Tuning a nanobody against a Methanofollis enzyme

The target is menaquinone-dependent protoporphyrinogen oxidase from Methanofollis.

Target sequence: MTERILVAYASRYGSTEEIARVIADEIRDRGYEVDCINVMEVEDVTPYAAVVAGSPIYMGKWLPEAVDLAKHFRVELNERPLAAFAVGYSMKEESDLIRKSARASMNELRMYVHPQTEGTFAGKFDPEGMSTSDLQIMKMARAAPGDARDWTAIRNWARALPSVLFTLEEQA

Starting nanobody, numbered sequentially along the chain: QLQLVESGGGLVQAGGSMRLSCAASGTGSILIMGWHRQAPGKQRELVAKIVEGFTTYDDSVKGRFTISRDNTKNTVYLQMNSLKVEDTAVYYCAARPLRGYRTLYWGQGTQVTVSS

All structures here are modelled, and every effect on binding is computed rather than measured.

Q: The starting nanobody is the first working design, and it has no reliable pose on the target. What does R99D/Y101W do in its CDR3 loop?

A: Computed binding goes down. The pose remains uncertain, so no contacts explain the loss.

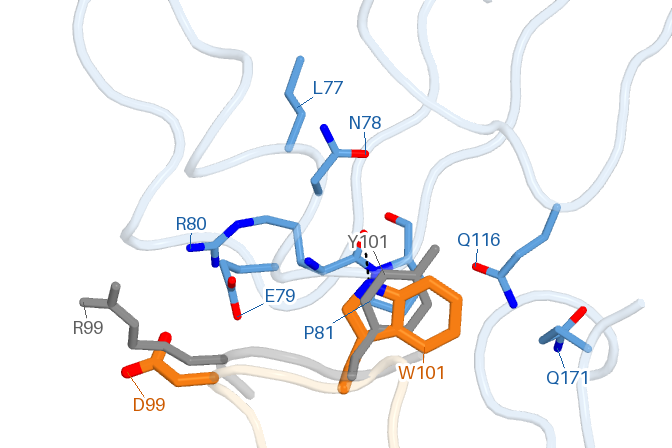
R99D/Y101W near target Glu79, Arg80 and Gln116, with old side chains gray, new ones orange and target residues blue. Here and below, any dashes link polar atoms that lie close in one sampled model; only those that persist from model to model count as bonds in the text.

Q: What about R102N, which removes a CDR3 charge with no known partner?

A: Computed binding is about the same, again without a settled pose. The working design keeps Arg102.

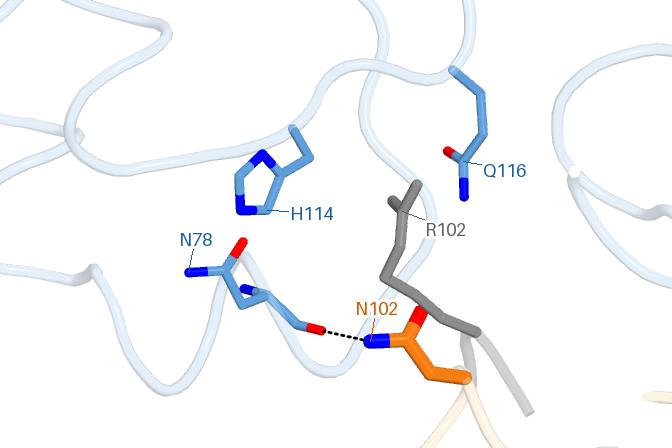
R102N with target Asn78, His114 and Gln116.

Q: How does R99H/L104K fare in the same unplaced loop?

A: The calculation disfavors it. This variant cannot be placed reliably either, leaving the cause unknown.

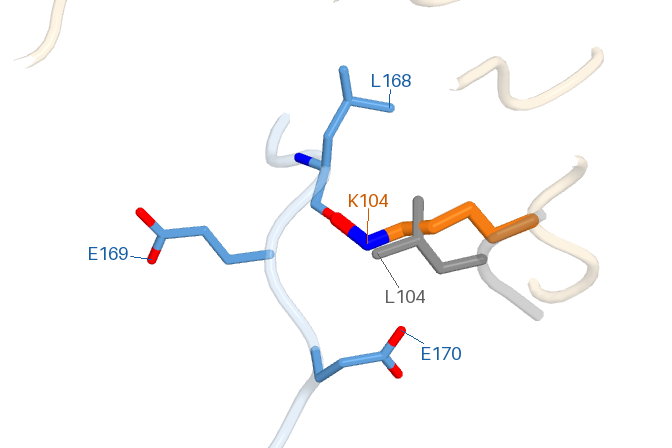
L104K with target Leu168, Glu169 and Glu170.

Q: With CDR3's contacts still undefined, what does G100N/Y101W do?

A: Computed binding holds roughly level, and neither swap is kept. A pose does emerge: the binder's Trp101 lies against target Glu79, Arg80, Pro81 and Gln116 and hydrogen-bonds to the Arg80 backbone, while its Asn100 finds no consistent partner.

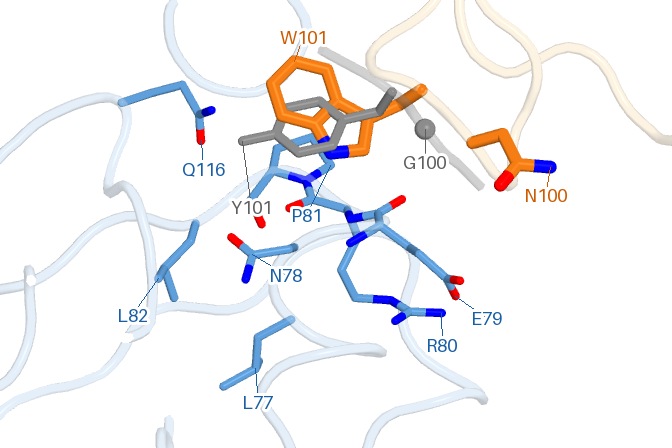
G100N/Y101W with target Glu79, Arg80, Pro81 and Gln116.

Q: The binder's Glu52, in CDR2, has no established contacts. What happens with E52L?

A: Computed binding goes up, and this becomes the working design. Leu52 nestles against target Glu3, Tyr32, Ala49 and Phe166. Leucine probably suits this largely nonpolar patch, where glutamate would be costly to bury and could repel Glu3.

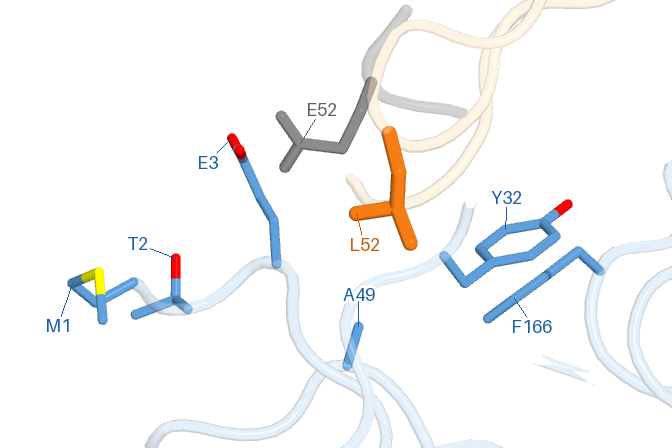
E52L with target Glu3, Tyr32, Ala49 and Phe166.

Q: Also in CDR2, Phe54 rests on target Gly31 and Tyr32, while Thr56 has no steady partner. What does F54I/T56E do?

A: Computed binding rises sharply, and both swaps carry forward. Ile54 touches the same residues, Glu56 grazes target Arg30 and Ser163, and binder Ile32 loses contact with target Thr167. A better fit at 54 and charge attraction to Arg30 may both contribute, though this variant cannot separate them.

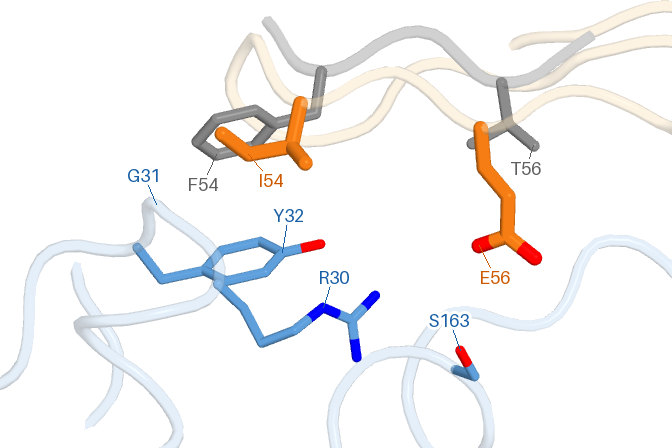
F54I/T56E with target Arg30, Gly31, Tyr32 and Ser163.

Q: CDR2's Val51 touches target Phe166. CDR3's Tyr101 lies against target Arg80, Pro81 and Gln116, hydrogen-bonding to the last. What comes of V51A/Y101F?

A: The pair is favored by the calculation and joins the working design. Ala51 still meets Phe166. Phe101 gives up the Gln116 hydrogen bond but adds packing and a backbone-to-backbone hydrogen bond with target Glu79. Binder Lys49 and Glu56 also gain hydrogen bonds to target Ser163, suggesting that the trimmed side chains together let the interface settle.

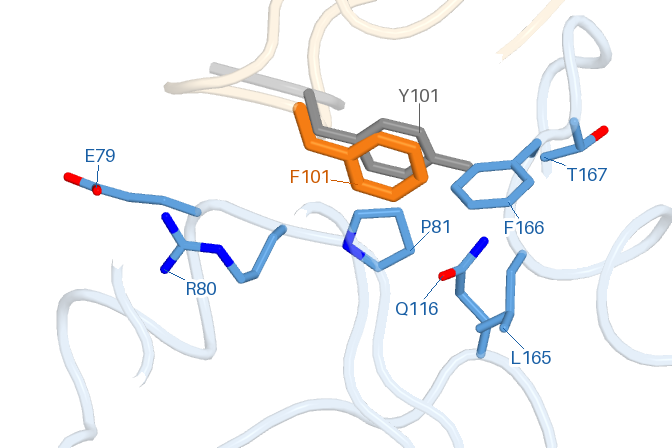
Y101F with target Glu79, Arg80, Pro81 and Gln116.

Q: The binder's Ile54 sits on target Gly31 and Tyr32. How does its isomer compare in I54L?

A: Computed binding drops, so Ile54 stays. Leucine has the same partners, so the contacts do not explain the difference. Isoleucine's branching near the backbone may fit better.

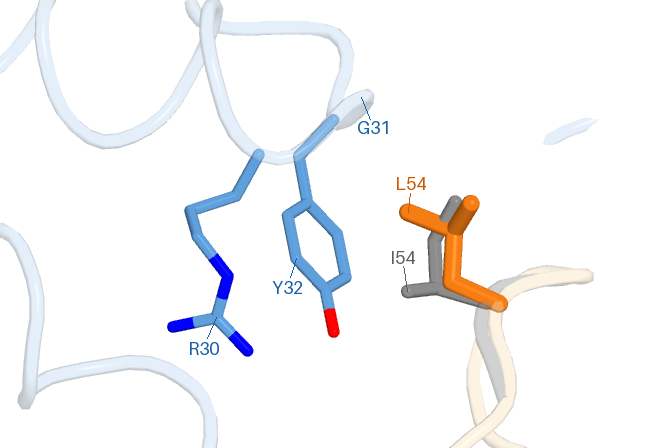
I54L with target Arg30, Gly31 and Tyr32.

Q: CDR1's Ile32 touches target Phe166 and Leu168. What if it changes along with Ile54, in I32L/I54N?

A: The variant is disfavored by the calculation. Leu32 keeps those partners, Asn54 touches target Tyr32 and hydrogen-bonds to the Gly31 backbone, and binder Arg99 gains a bond to the target's Thr46 backbone. The new hydrogen bonds may not repay the cost of stripping water from polar groups, though either swap could be responsible.

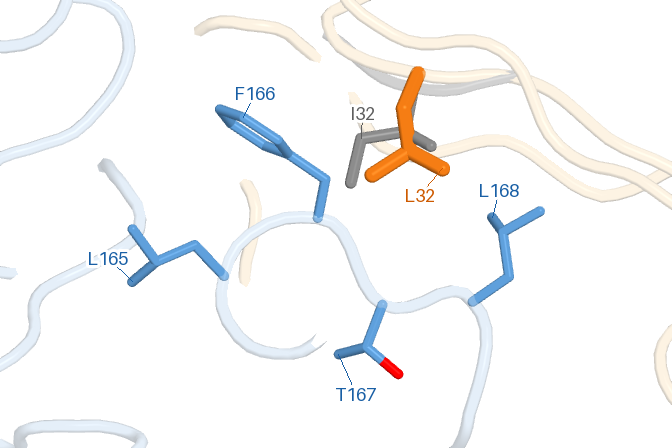
I32L with target Phe166, Thr167 and Leu168.

Q: The binder's Phe101 spans target Glu79, Arg80, Pro81 and Gln116. What does restoring its hydroxyl do as part of I54L/F101Y?

A: Computed binding goes down. Both positions keep their packing partners, but the backbone bond to Glu79 disappears. Since I54L is disfavored alone, tyrosine's share of the loss is unclear.

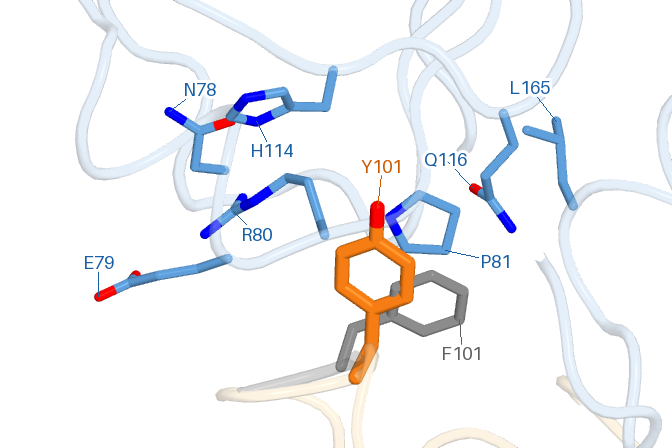
F101Y with target Glu79, Arg80, Pro81 and Gln116.

Q: CDR3's Arg96 hydrogen-bonds to the backbone of target Thr167 and Glu169. What is the effect of R96H?

A: It lowers computed binding. His96 keeps the Thr167 bond and leans on target Leu168, but loses the Glu169 bond, probably for lack of reach. A new bond from the binder's framework His36 to Glu169 apparently does not compensate.

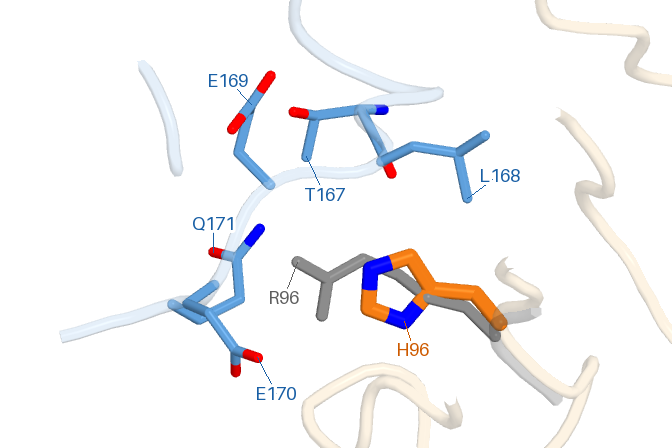
R96H with target Thr167, Leu168 and Glu169.

Q: I54F/F101Y restores the starting residues facing target Tyr32 and Pro81, respectively. How does it fare?

A: Computed binding falls steeply. Phe54 touches target Tyr32, Pro162 and Ser163 but leaves Gly31, Tyr101 lacks the backbone bond to target Glu79, and binder Ile32 regains target Thr167. This variant differs from I54L/F101Y only at 54, so the deeper loss suggests that the bulky ring fits poorly there.

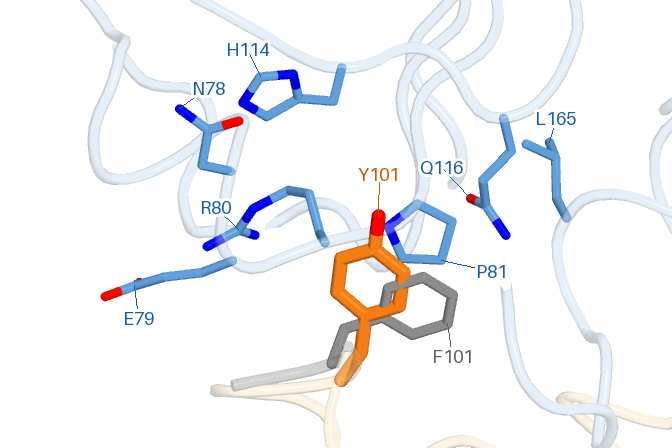
F101Y with target Glu79, Pro81 and Gln116.

Q: Binder Ile32 meets target Phe166 and Leu168, and CDR3's Ala94 also touches Leu168. What happens with the larger side chains of I32W/A94Y?

A: The calculation strongly disfavors them, and the nanobody no longer has a reliable pose. One or both rings may crowd the space around Leu168.

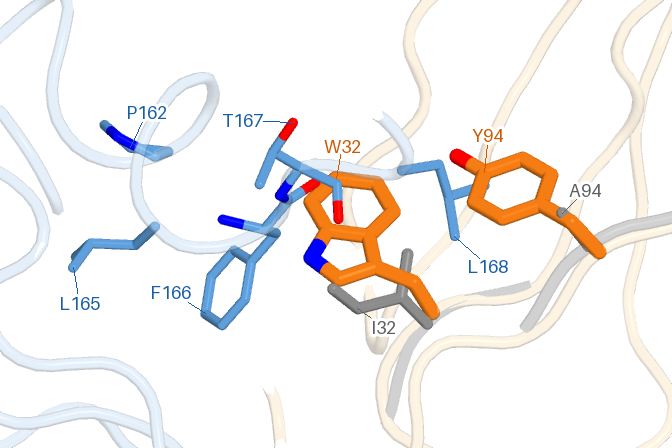
I32W/A94Y laid onto the working design's pose, with target Phe166, Thr167 and Leu168.

Q: In CDR3, Arg96 holds the target backbone and Leu98 touches target Ala49. What does R96I/L98D do?

A: Computed binding is essentially unchanged, and the swaps are not kept. Ile96 trades the hydrogen bonds for packing against target Leu168, while Asp98 sits near the like charge of target Glu3. The packing may offset those apparent costs, but the contacts do not clearly explain the tie.

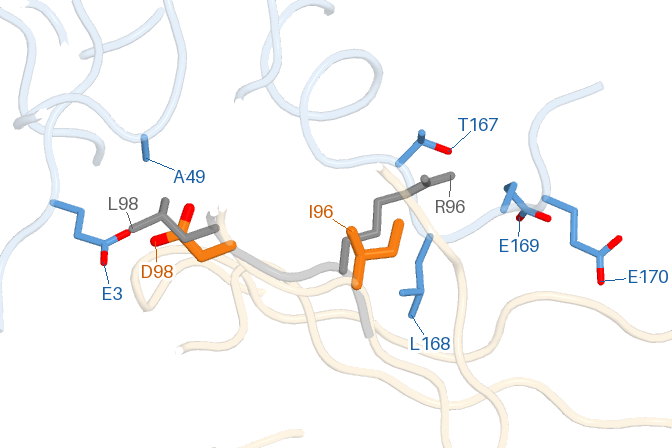
R96I/L98D with target Glu3, Ala49 and Leu168.

Q: Binder Phe101 covers the patch around target Pro81, and its neighbor Arg102 hydrogen-bonds to the target's His114 backbone. What about F101N/R102N?

A: Computed binding declines. Asn101 has no stable contact, and Asn102 only brushes target Gln116. Elsewhere, binder Leu98 reaches target Glu3, while binder Arg99 forms a salt bridge with Glu3 and a hydrogen bond to the target's Thr46 backbone. These gains seem too small to replace the lost aromatic packing and backbone bonds.

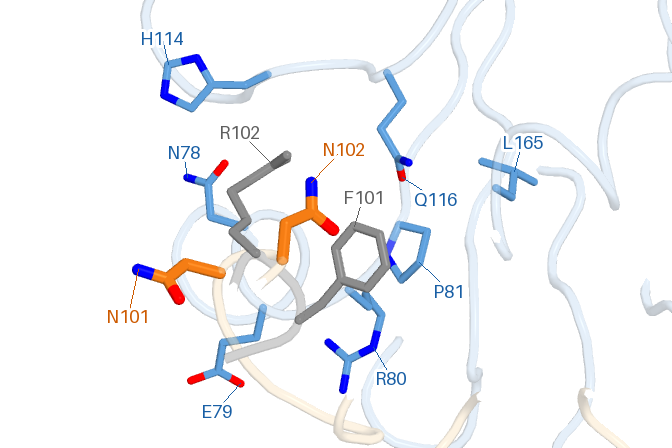
F101N/R102N with target Glu79, Pro81, His114 and Gln116.

Q: Binder Ile54 rests on target Gly31 and Tyr32, while binder Glu56 now makes a salt bridge to target Arg30 and a hydrogen bond to Ser163. How does I54K/E56D compare?

A: It is disfavored by the calculation. Lys54 keeps the same neighbors, but Asp56 has no steady partner, and binder Leu52 loses target Glu3. Aspartate is probably too short to do glutamate's job, although lysine may share the blame.

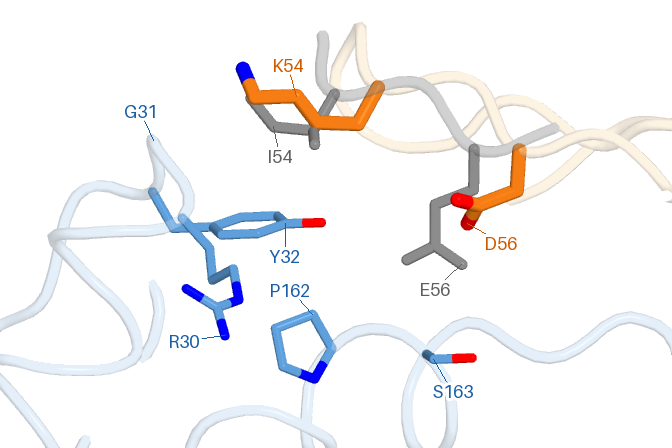
I54K/E56D with target Arg30, Gly31, Tyr32 and Ser163.

The best design overall carries V51A/E52L/F54I/T56E/Y101F. Its computed binding is far above that of the start, and its interface is predicted with confidence.

Final sequence: QLQLVESGGGLVQAGGSMRLSCAASGTGSILIMGWHRQAPGKQRELVAKIALGITEYDDSVKGRFTISRDNTKNTVYLQMNSLKVEDTAVYYCAARPLRGFRTLYWGQGTQVTVSS

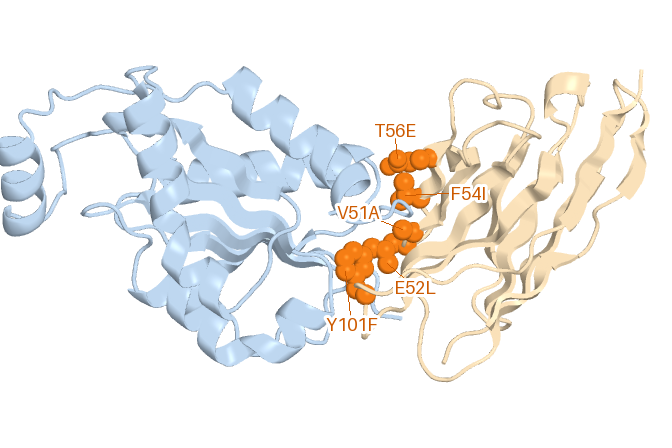
The final complex, with the target pale blue, the binder pale orange and side chains that differ from the start shown as orange spheres.

The predictions favor a binder that surrounds target Phe166 and Leu168 with small or medium nonpolar side chains, here Leu31, Ile32, Leu46, Ala51, Ala94 and Leu104. The binder's His36, Lys49 and Arg96 add hydrogen bonds to the nearby target backbone.

In CDR2, the calculation prefers leucine at 52 and isoleucine at 54, both against target Tyr32 and both supported by single swaps. With evidence only from paired swaps, it also favors glutamate at 56, reaching target Arg30 and Ser163, and phenylalanine at 101 in CDR3, covering target Glu79, Arg80, Pro81 and Gln116.

On the binder, the predictions argue against leucine or especially phenylalanine at 54, histidine at 96, large rings at 32 and 94 together, asparagines at both 101 and 102, and lysine at 54 paired with aspartate at 56.